# Side-chain changes in an antibody Fv designed against a MIP18 family-like protein

The target was a MIP18 family-like domain-containing protein from unclassified Chloroflexota.

Target sequence: MAEDTTPIVSDAEKQEKVLNALQAVLDPEIGLSVIDLDLIREVVFANEEAEVKMVLTTPFCPYGPMLINQIQSVSEQAAEMPVKVTVLPDKWEAPPWLR

Starting Fv, with heavy (HC) and light (LC) chains each numbered sequentially: VH: QITLKESGPTLVKPTQTLTLTCTFSGFSLSLELGSASWIRQPPGKALEWLASILRADLKFYNPSLKSRLTVTKDTSKNQVVLTMTNMDPVDTATYYCARHFLEPTEYWGQGTLVTVSS VL: DIQMTQSPSSLSTSVGDRVTITCRASQDISSWLAWYQQKPGKAPKLLIYDATSLLSGVASRFSGSGSGTDFTFTISSLQPEDVATYFCQQYYTTHWTFGQGTKLEIK

Computed backbone of the complex, before any changes:
């Protein structure tokens, strides 16, 4: 008999899956993980949908759409649900080791 | 002061290969970080994007010109180089380089007019 | 390619007038649109990004609006130094395309 189990996955576990998957997403100009660059600010869950809140490295970012689409796609695969990506108005500050 | 300066030949014969160099100076971060782009403008016409180089291993080319274009970075010289093969009179244009990364947000060179004529 | 069509191609008006220039994309580009000013013999200068965001140091008389396929650039009160050609650019894709430009002159 096949055992039919459906584990309950908490929001914290889904968040961890998303953040782990995003480790592989590189900023196209810097070439470092969006996680290491602190571009991913929050991952929240509501109504069977996730929202990834992020910042871009510059106000005018001509490669922003490519990066956002990649973050959305990777996050959707990891969370196994629709993901909305929101770019926050906050200014990104380069870490000391990058300056 | 921050500058980008295009350099190379101003007159090229049809079928020749054009090589243009963009030299960056005055930026607080090295050219290793961030992107550079080449954009051209035929006299009296719209701007046309040619190529972008984000890193040595990440480049994008205008699909209609891809077979003719090569872009490289030489970070030791703070330069980005564009090569365009098989030049034709329709390629006569002002060629610009541009950089946008971190701060400041965007800079363009003054441009260099390249005339392709027999 | 995403085609960017500007209207009008040229415009002649008076100091103090409101100027409106439109740009239409051949497909939905969300808000990934920039507006540039180019004076004769000079490189383009970025004024507006994200369709509506004014670059730091750009005069407040310049504004942008729209999303999707239809975008508008406005100068609320034309000044003599605003004589230039204005271009829109989409950066929704990595192969950027530009509008053909609108040449703005003062009567």
């Amino acid at each position: 008999m096949a055992e039919d189990t459906t584990p309950i996955v908490s929001d914290a576990e889904k968040q961890e899956k998303v953040l782990n998957a995003l480790q592989a997403v590189l900023d196209p100009e810097i070439g470092l993980s969006v996680i290491d660059l602190d571009l991913i600010r929050e991952v929240v869950f509501a109504n069977e949908e996730a929202e990834v809140k992020m910042v871009l490295t510059t106000p005018f970012c001509p490669y922003g759409p490519m990066l956002i689409n990649q973050i959305q796609s990777v996050s959707e695969q990891a969370a196994e649900m629709p993901v909305k990506v929101t770019v926050l108005p906050d200014k990104w500050e380069a870490p000391p080791w990058l300056r | 002061q921050i500058t980008l300066k295009e350099s190379g030949p101003t007159l090229v014969k049809p079928t020749q290969t054009l090589t243009l160099t963009c030299t960056f100076s005055g930026f607080s971060l090295s050219l290793e970080l961030g992107s550079a782009s080449w954009i051209r403008q035929p006299p009296g016409k719209a701007l046309e994007w040619l190529a972008s180089i984000l890193r040595a291993d990440l480049k994008f080319y205008n699909p209609s010109l891809k077979s003719r274009l090569t872009v490289t970075k030489d970070t030791s010289k703070n330069q980005v180089v564009l090569t365009m093969t098989n030049m034709d009179p329709v390629d006569t244009a002002t060629y610009y380089c541009a950089r946008h990364f971190l701060e400041p947000t965007e800079y363009w060179g003054q441009g260099t007019l390249v005339t392709v004529s027999s | 390619d995403i085609q960017m069509t500007q209207s009008p191609s040229s415009l002649s008006t008076s100091v103090g007038d409101r100027v409106t220039i439109t740009c239409r994309a051949s497909q939905d580009i969300s808000s990934w649109l920039a507006w540039y000013q180019q004076k004769p013999g000079k490189a383009p200068k970025l004024l507006i990004y994200d369709a509506t965001s004014l670059l730091s140091g750009v005069a407040s008389r310049f504004s942008g609006s729209g999303s999707g396929t239809d975008f508008t650039f406005t100068i609320s009160s034309l000044q003599p130094e605003d004589v230039a050609t204005y271009f829109c650019q989409q950066y929704y894709t990595t192969h950027w395309t530009f509008g053909q430009g609108t040449k703005l002159e003062i009567k």

All structures were modeled, and the effects on binding are predictions that no experiment has tested.

## 1. HC S35L and HC R55Y

The first candidate, HC S35L with HC R55Y, was far inferior by the score to the starting design, which served as the reference. In CDR-H1, HC Ser35 had hydrogen-bonded to target Glu29 and lain against target Tyr63. In CDR-H2, HC Arg55 had bonded to the backbone of target Pro28. The candidate could not be placed reliably on the target. Leucine cannot replace a hydroxyl's hydrogen bond, although either change may have been responsible.

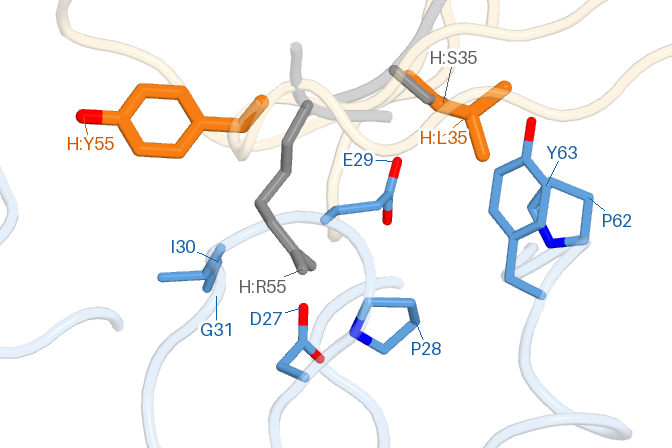
HC S35L and HC R55Y overlaid on the reference pose near target Pro28, Glu29 and Tyr63, with old side chains gray, new ones orange and target residues blue. Only one of the repeated predictions is pictured each time, with dashes for its possible hydrogen bonds; the text counts only contacts that most of the models share.

## 2. HC F101V and LC W96M

Combining HC F101V with LC W96M gave a markedly inferior score. LC Trp96 in CDR-L3 had rested against target Pro62 and Tyr63, while HC Phe101 in CDR-H3 only grazed target Thr58. No dependable complex emerged. Flexible methionine may have been a poor substitute for a broad indole against two rings, but its effect was not isolated.

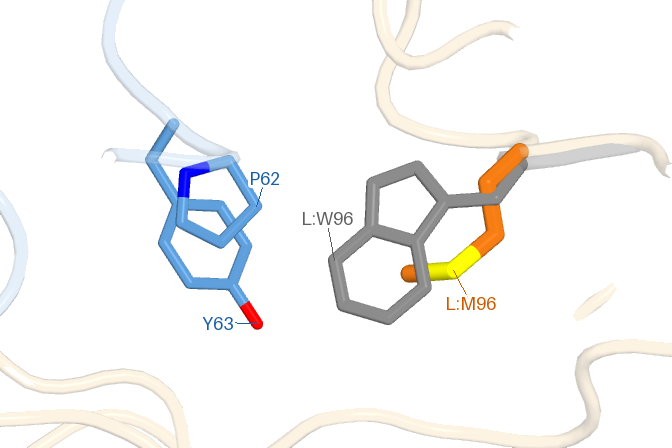
LC W96M overlaid on the reference pose beside target Pro62 and Tyr63.

## 3. HC L58V and LC D50F

With HC L58V and LC D50F, the candidate was far inferior by the score. HC Leu58 in CDR-H2 had touched target Pro28, whereas LC Asp50 in CDR-L2 had no consistent partner. The shorter valine might have fallen short of the proline, but the new binding orientation was too uncertain to tell.

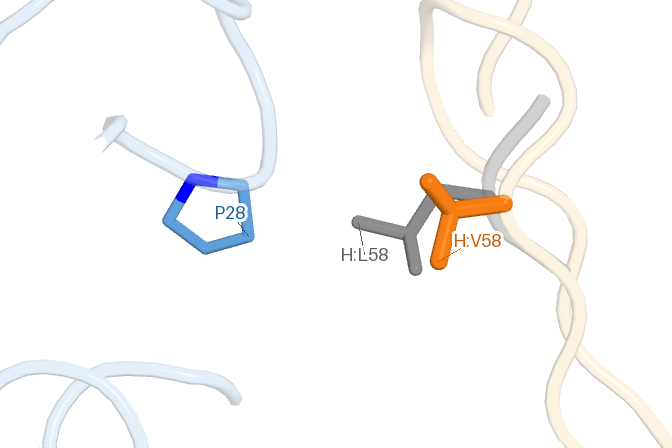
HC L58V beside target Pro28.

## 4. HC S35R and HC E106V

The pairing of HC S35R and HC E106V proved greatly inferior by the score. HC Ser35 had bonded to target Glu29, and HC Glu106 in CDR-H3 had lain against target Phe60. Modeling gave no trustworthy arrangement for their replacements. Although arginine complements glutamate in charge, it was probably too large for the serine's place.

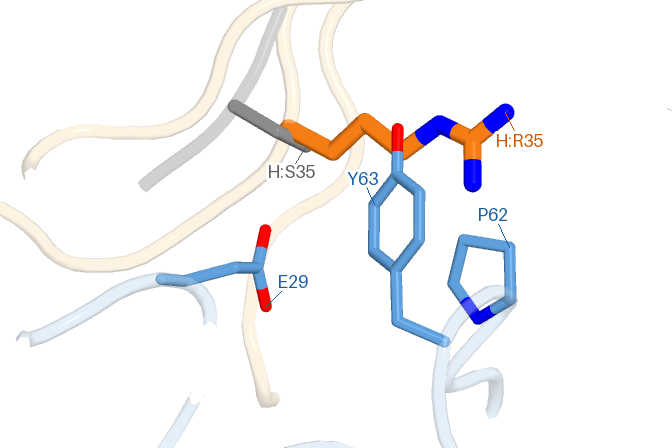
HC S35R overlaid on the reference pose among target Glu29, Pro62 and Tyr63.

## 5. HC S35N

By the score, HC S35N alone was far inferior to the reference. The serine's contacts with target Glu29 and Tyr63 gave way to an uncertain placement of the whole Fv. Asparagine can also form hydrogen bonds, so polarity appeared insufficient: the position probably required serine's small size and short reach.

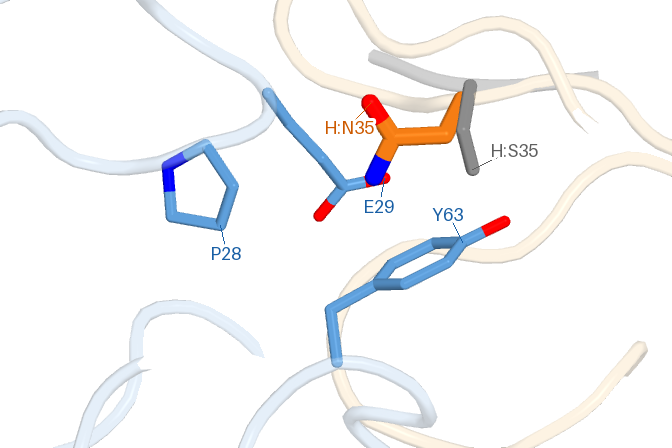
HC S35N overlaid on the reference pose near target Pro28, Glu29 and Tyr63.

## 6. LC D50M

The single change LC D50M was inferior by the score. Neither aspartate nor methionine contacted the target consistently. Elsewhere, HC Ser35 lost its backbone hydrogen bond to target Glu29, HC Leu54 lost contact with that glutamate, and HC Arg55 switched its bond from the backbone of target Pro28 to that of Ile30. Local contacts did not explain the result.

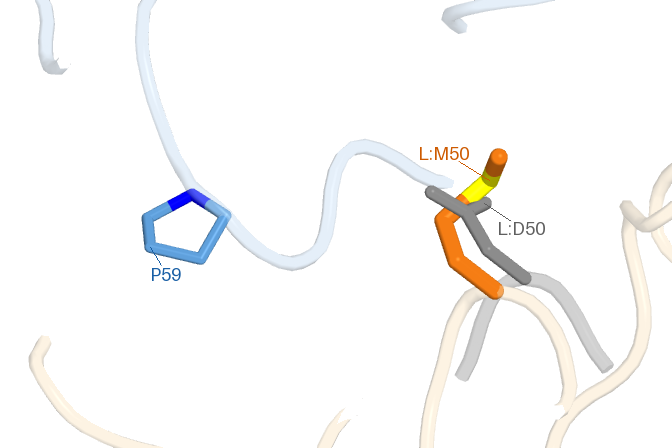
LC D50M with target Pro59.

## 7. HC E106V and LC Y49F

HC E106V together with LC Y49F was superior by the score, and this candidate became the reference. Like their predecessors, HC Val106 lay against target Phe60, and the framework residue LC Phe49 against target Pro59 and Phe60. New hydrogen bonds joined the backbones of HC Gly34 and target Glu29, and linked HC His100 to target Glu29 and the Phe60 backbone, while HC Leu54 lost its Glu29 contact.

Removing a charge and a hydroxyl plausibly suited this nonpolar patch, since polar groups are costly to bury without partners. Neither change could be credited separately.

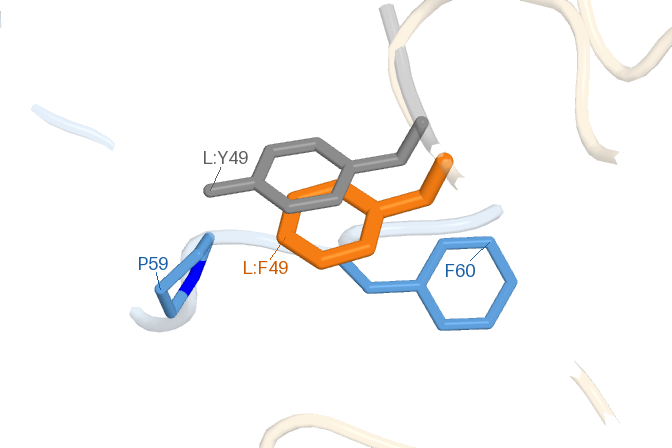
LC Y49F beside target Pro59 and Phe60.

## 8. HC L33F and HC F101V

A candidate carrying HC L33F and HC F101V was far inferior by the score to the new reference. In CDR-H1, HC Phe33 kept leucine's contact with target Ile30 and also reached target Leu98. HC Phe101, however, had by now settled against target Glu29 and Ile30, and valine merely brushed target Thr58. HC Ser35 also lost its packing and backbone bond with Glu29. Losing the ring at HC position 101 seemed the likelier cause.

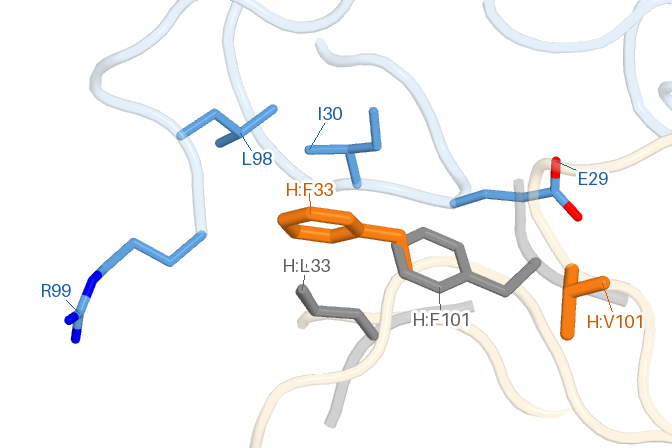
HC L33F and HC F101V with target Glu29, Ile30 and Leu98.

## 9. HC L33Y and LC Y92M

Introducing HC L33Y and LC Y92M produced a superior score, and both changes were carried forward. HC Tyr33 spanned target Ile30 and Leu98, where leucine had met only Ile30. HC Leu29 and HC Phe101 also gained contact with Leu98, and the HC Leu102 backbone bonded to target Thr58. In CDR-L3, LC Met92 skimmed target Pro65 as lightly as tyrosine had. The contacts suggested a benefit from a hydrophobic cluster around target Leu98, although the two changes were not separated.

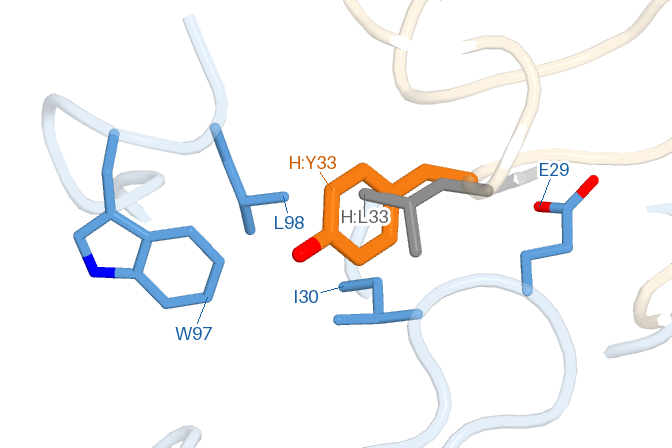
HC L33Y with target Ile30, Trp97 and Leu98.

## 10. HC L58W and LC Y91E

The score placed HC L58W with LC Y91E as far inferior to the reference. LC Tyr91 in CDR-L3 had pressed against target Phe60 and Pro62, while HC Leu58 scarcely reached target Pro28. The candidate had no well-defined binding mode. A carboxylate would suit those nonpolar rings poorly, though the bulky tryptophan may also have interfered.

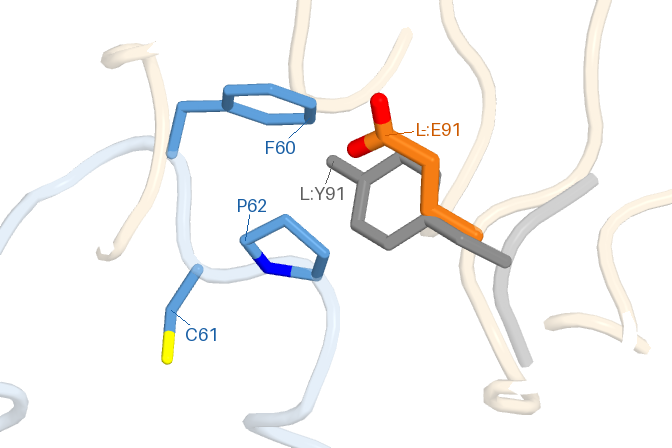
LC Y91E overlaid on the reference pose beside target Phe60, Cys61 and Pro62.

## 11. HC L102E and LC Y91T

HC L102E combined with LC Y91T was greatly inferior by the score. HC Leu102 in CDR-H3 had contacted target Trp92 and bonded through its backbone to target Thr58, and LC Tyr91 had covered target Phe60 and Pro62. The new contacts could not be assigned reliably. Both changes probably compromised nonpolar packing, one by adding charge and the other by removing a ring.

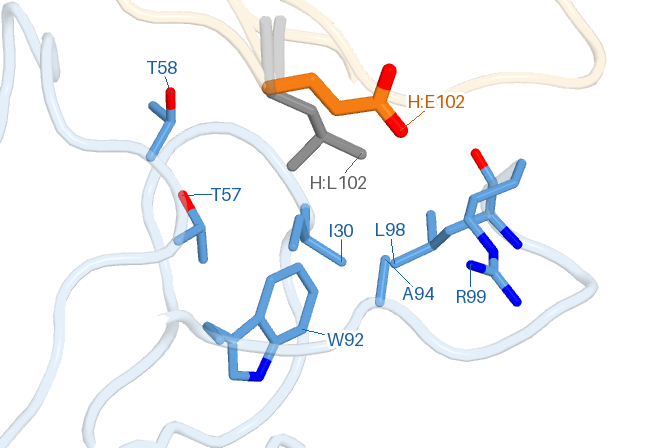
HC L102E overlaid on the reference pose near target Thr58, Trp92 and Leu98.

## 12. HC G34H

On its own, HC G34H gave an inferior score. The CDR-H1 glycine had shared a backbone hydrogen bond with target Glu29, whereas histidine made no lasting target contact. The bonds to Glu29 from HC His100 and the HC Ser35 backbone disappeared too. Glycine, having no side chain, probably allowed the loop a shape or closeness that supported this network.

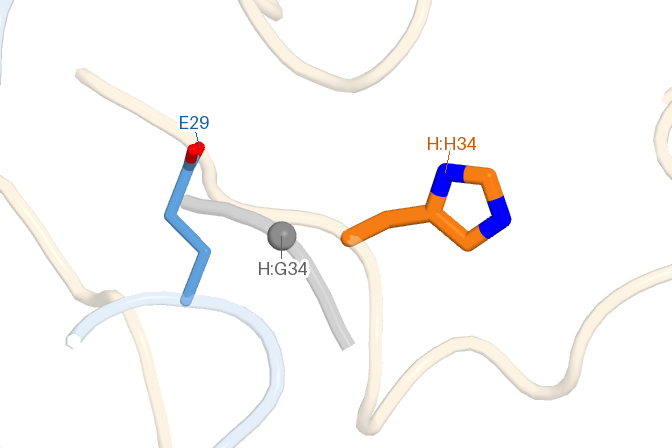
HC G34H with target Glu29.

## 13. HC L54R

The candidate bearing HC L54R was far inferior by the score. In CDR-H2, HC Leu54 had fitted against target Pro28 and Tyr63, and with arginine the model found no convincing complex. A long, charged side chain was presumably ill suited to ring surfaces that had accommodated a compact hydrocarbon.

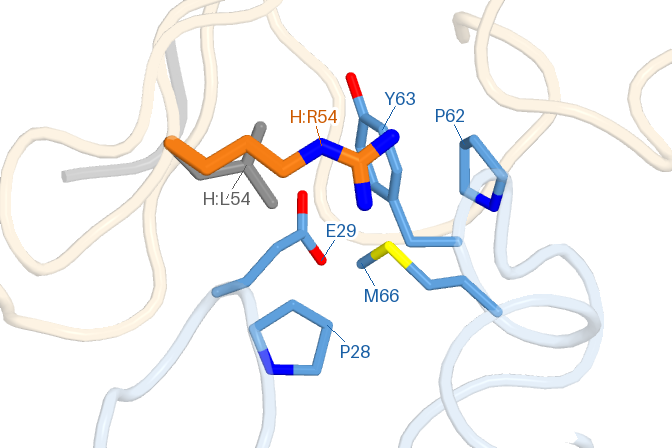
HC L54R overlaid on the reference pose near target Pro28, Glu29 and Tyr63.

## 14. HC R55A

By the score, HC R55A was superior, and it was retained in the reference. HC Arg55 had by this stage only leaned on target Gly31. Alanine instead nestled against target Glu29 and Ile30, and its backbone bonded to that of target Pro28. HC His100 gained packing on Glu29, and HC Leu102 replaced HC Leu29 against target Leu98. The smaller side chain apparently let CDR-H2 approach the target loop closely enough for the main chains to pair.

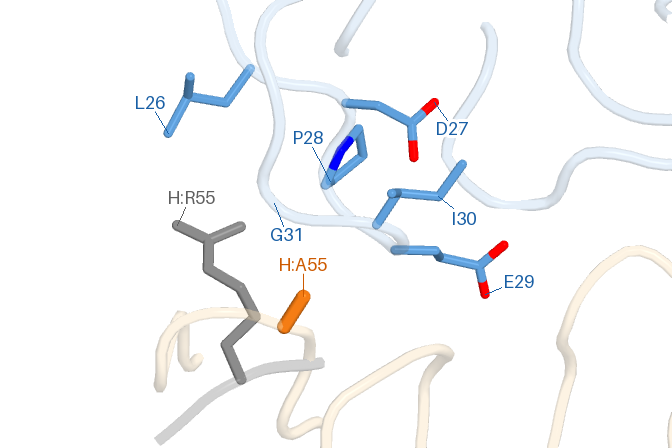
HC R55A beside target Pro28, Glu29, Ile30 and Gly31.

## 15. HC Y33M and LC F49W

Together, HC Y33M and LC F49W yielded a far inferior score. HC Met33 kept the contact with target Ile30 but lost target Leu98, as did HC Phe101 and HC Leu102. LC Trp49 met target Pro59 and Phe60, as phenylalanine had. Breakup of the Leu98 cluster offered the clearer explanation, though a cost from the larger tryptophan could not be excluded.

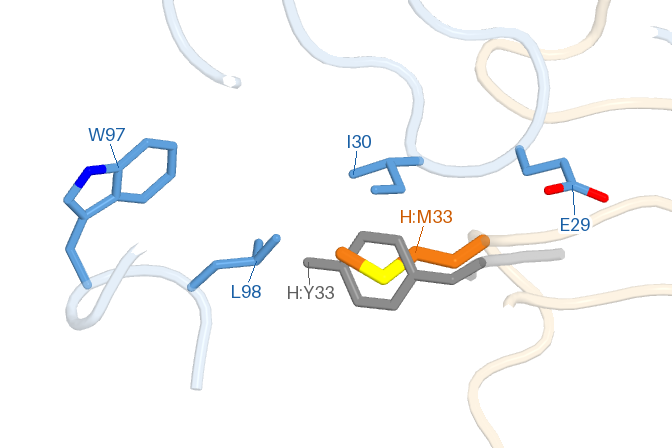
HC Y33M with target Ile30, Trp97 and Leu98.

## 16. HC S37R and HC A55V

HC S37R with HC A55V was inferior by the score. In CDR-H1, HC Arg37 hydrogen-bonded to target Tyr63, which serine had hardly touched in the reference. HC Val55 preserved alanine's contacts and added packing on target Pro28. However, HC Phe60 and LC Trp96 both lost contact with Tyr63, and HC Leu102 lost its bond to target Thr58. Arginine may have gained its bond at the expense of the tyrosine's aromatic surroundings, but valine's share remained unknown.

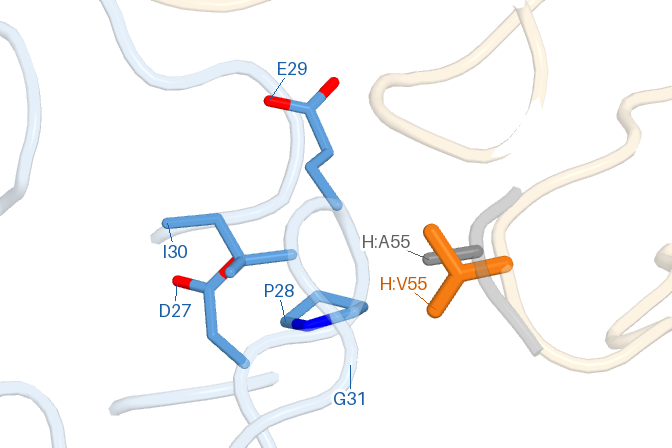
HC A55V beside target Pro28, Glu29 and Ile30.

## What the target wants from a binder

Candidate 14 was the best overall, far superior by the score to the starting design, with a confidently predicted interface. It carried HC L33Y, HC R55A, HC E106V, LC Y49F and LC Y92M.

Final sequence: VH: QITLKESGPTLVKPTQTLTLTCTFSGFSLSLEYGSASWIRQPPGKALEWLASILAADLKFYNPSLKSRLTVTKDTSKNQVVLTMTNMDPVDTATYYCARHFLEPTVYWGQGTLVTVSS VL: DIQMTQSPSSLSTSVGDRVTITCRASQDISSWLAWYQQKPGKAPKLLIFDATSLLSGVASRFSGSGSGTDFTFTISSLQPEDVATYFCQQYMTTHWTFGQGTKLEIK

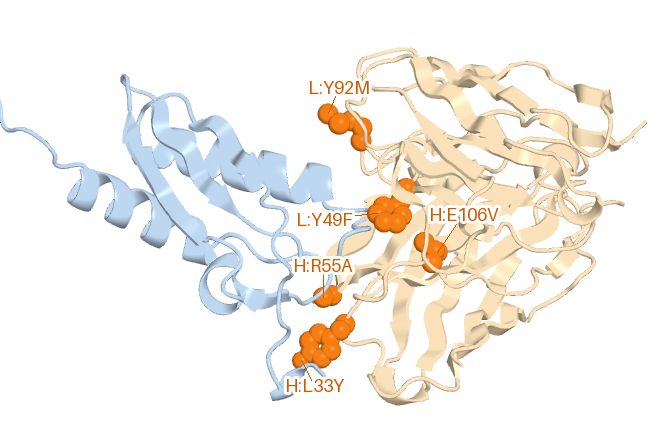
The final complex, with the target pale blue, the binder pale orange and side chains differing from the start as orange spheres.

Around target Pro28 to Ile30, the predictions favored small residues and close hydrogen bonding: glycine at HC 34, serine at HC 35 and alanine at HC 55, with HC His100 also bonding to target Glu29.

Elsewhere they favored uncharged packing. Aromatic HC Tyr33 and HC Phe101 joined aliphatic HC Leu102 around target Leu98. HC Val106, LC Phe49 and LC Tyr91 covered target Phe60, while LC Trp96 met target Pro62 and Tyr63, and HC Leu54 bridged target Pro28 and Tyr63. Most of these packing preferences rested on paired changes and were therefore less certain.

The predictions disfavored enlarging HC 34 or 35, placing arginine at HC 54, and replacing LC Asp50 with a hydrophobic residue. More tentatively, they argued against adding charge to the nonpolar contacts, removing their aromatic rings, or crowding target Tyr63 for one more hydrogen bond.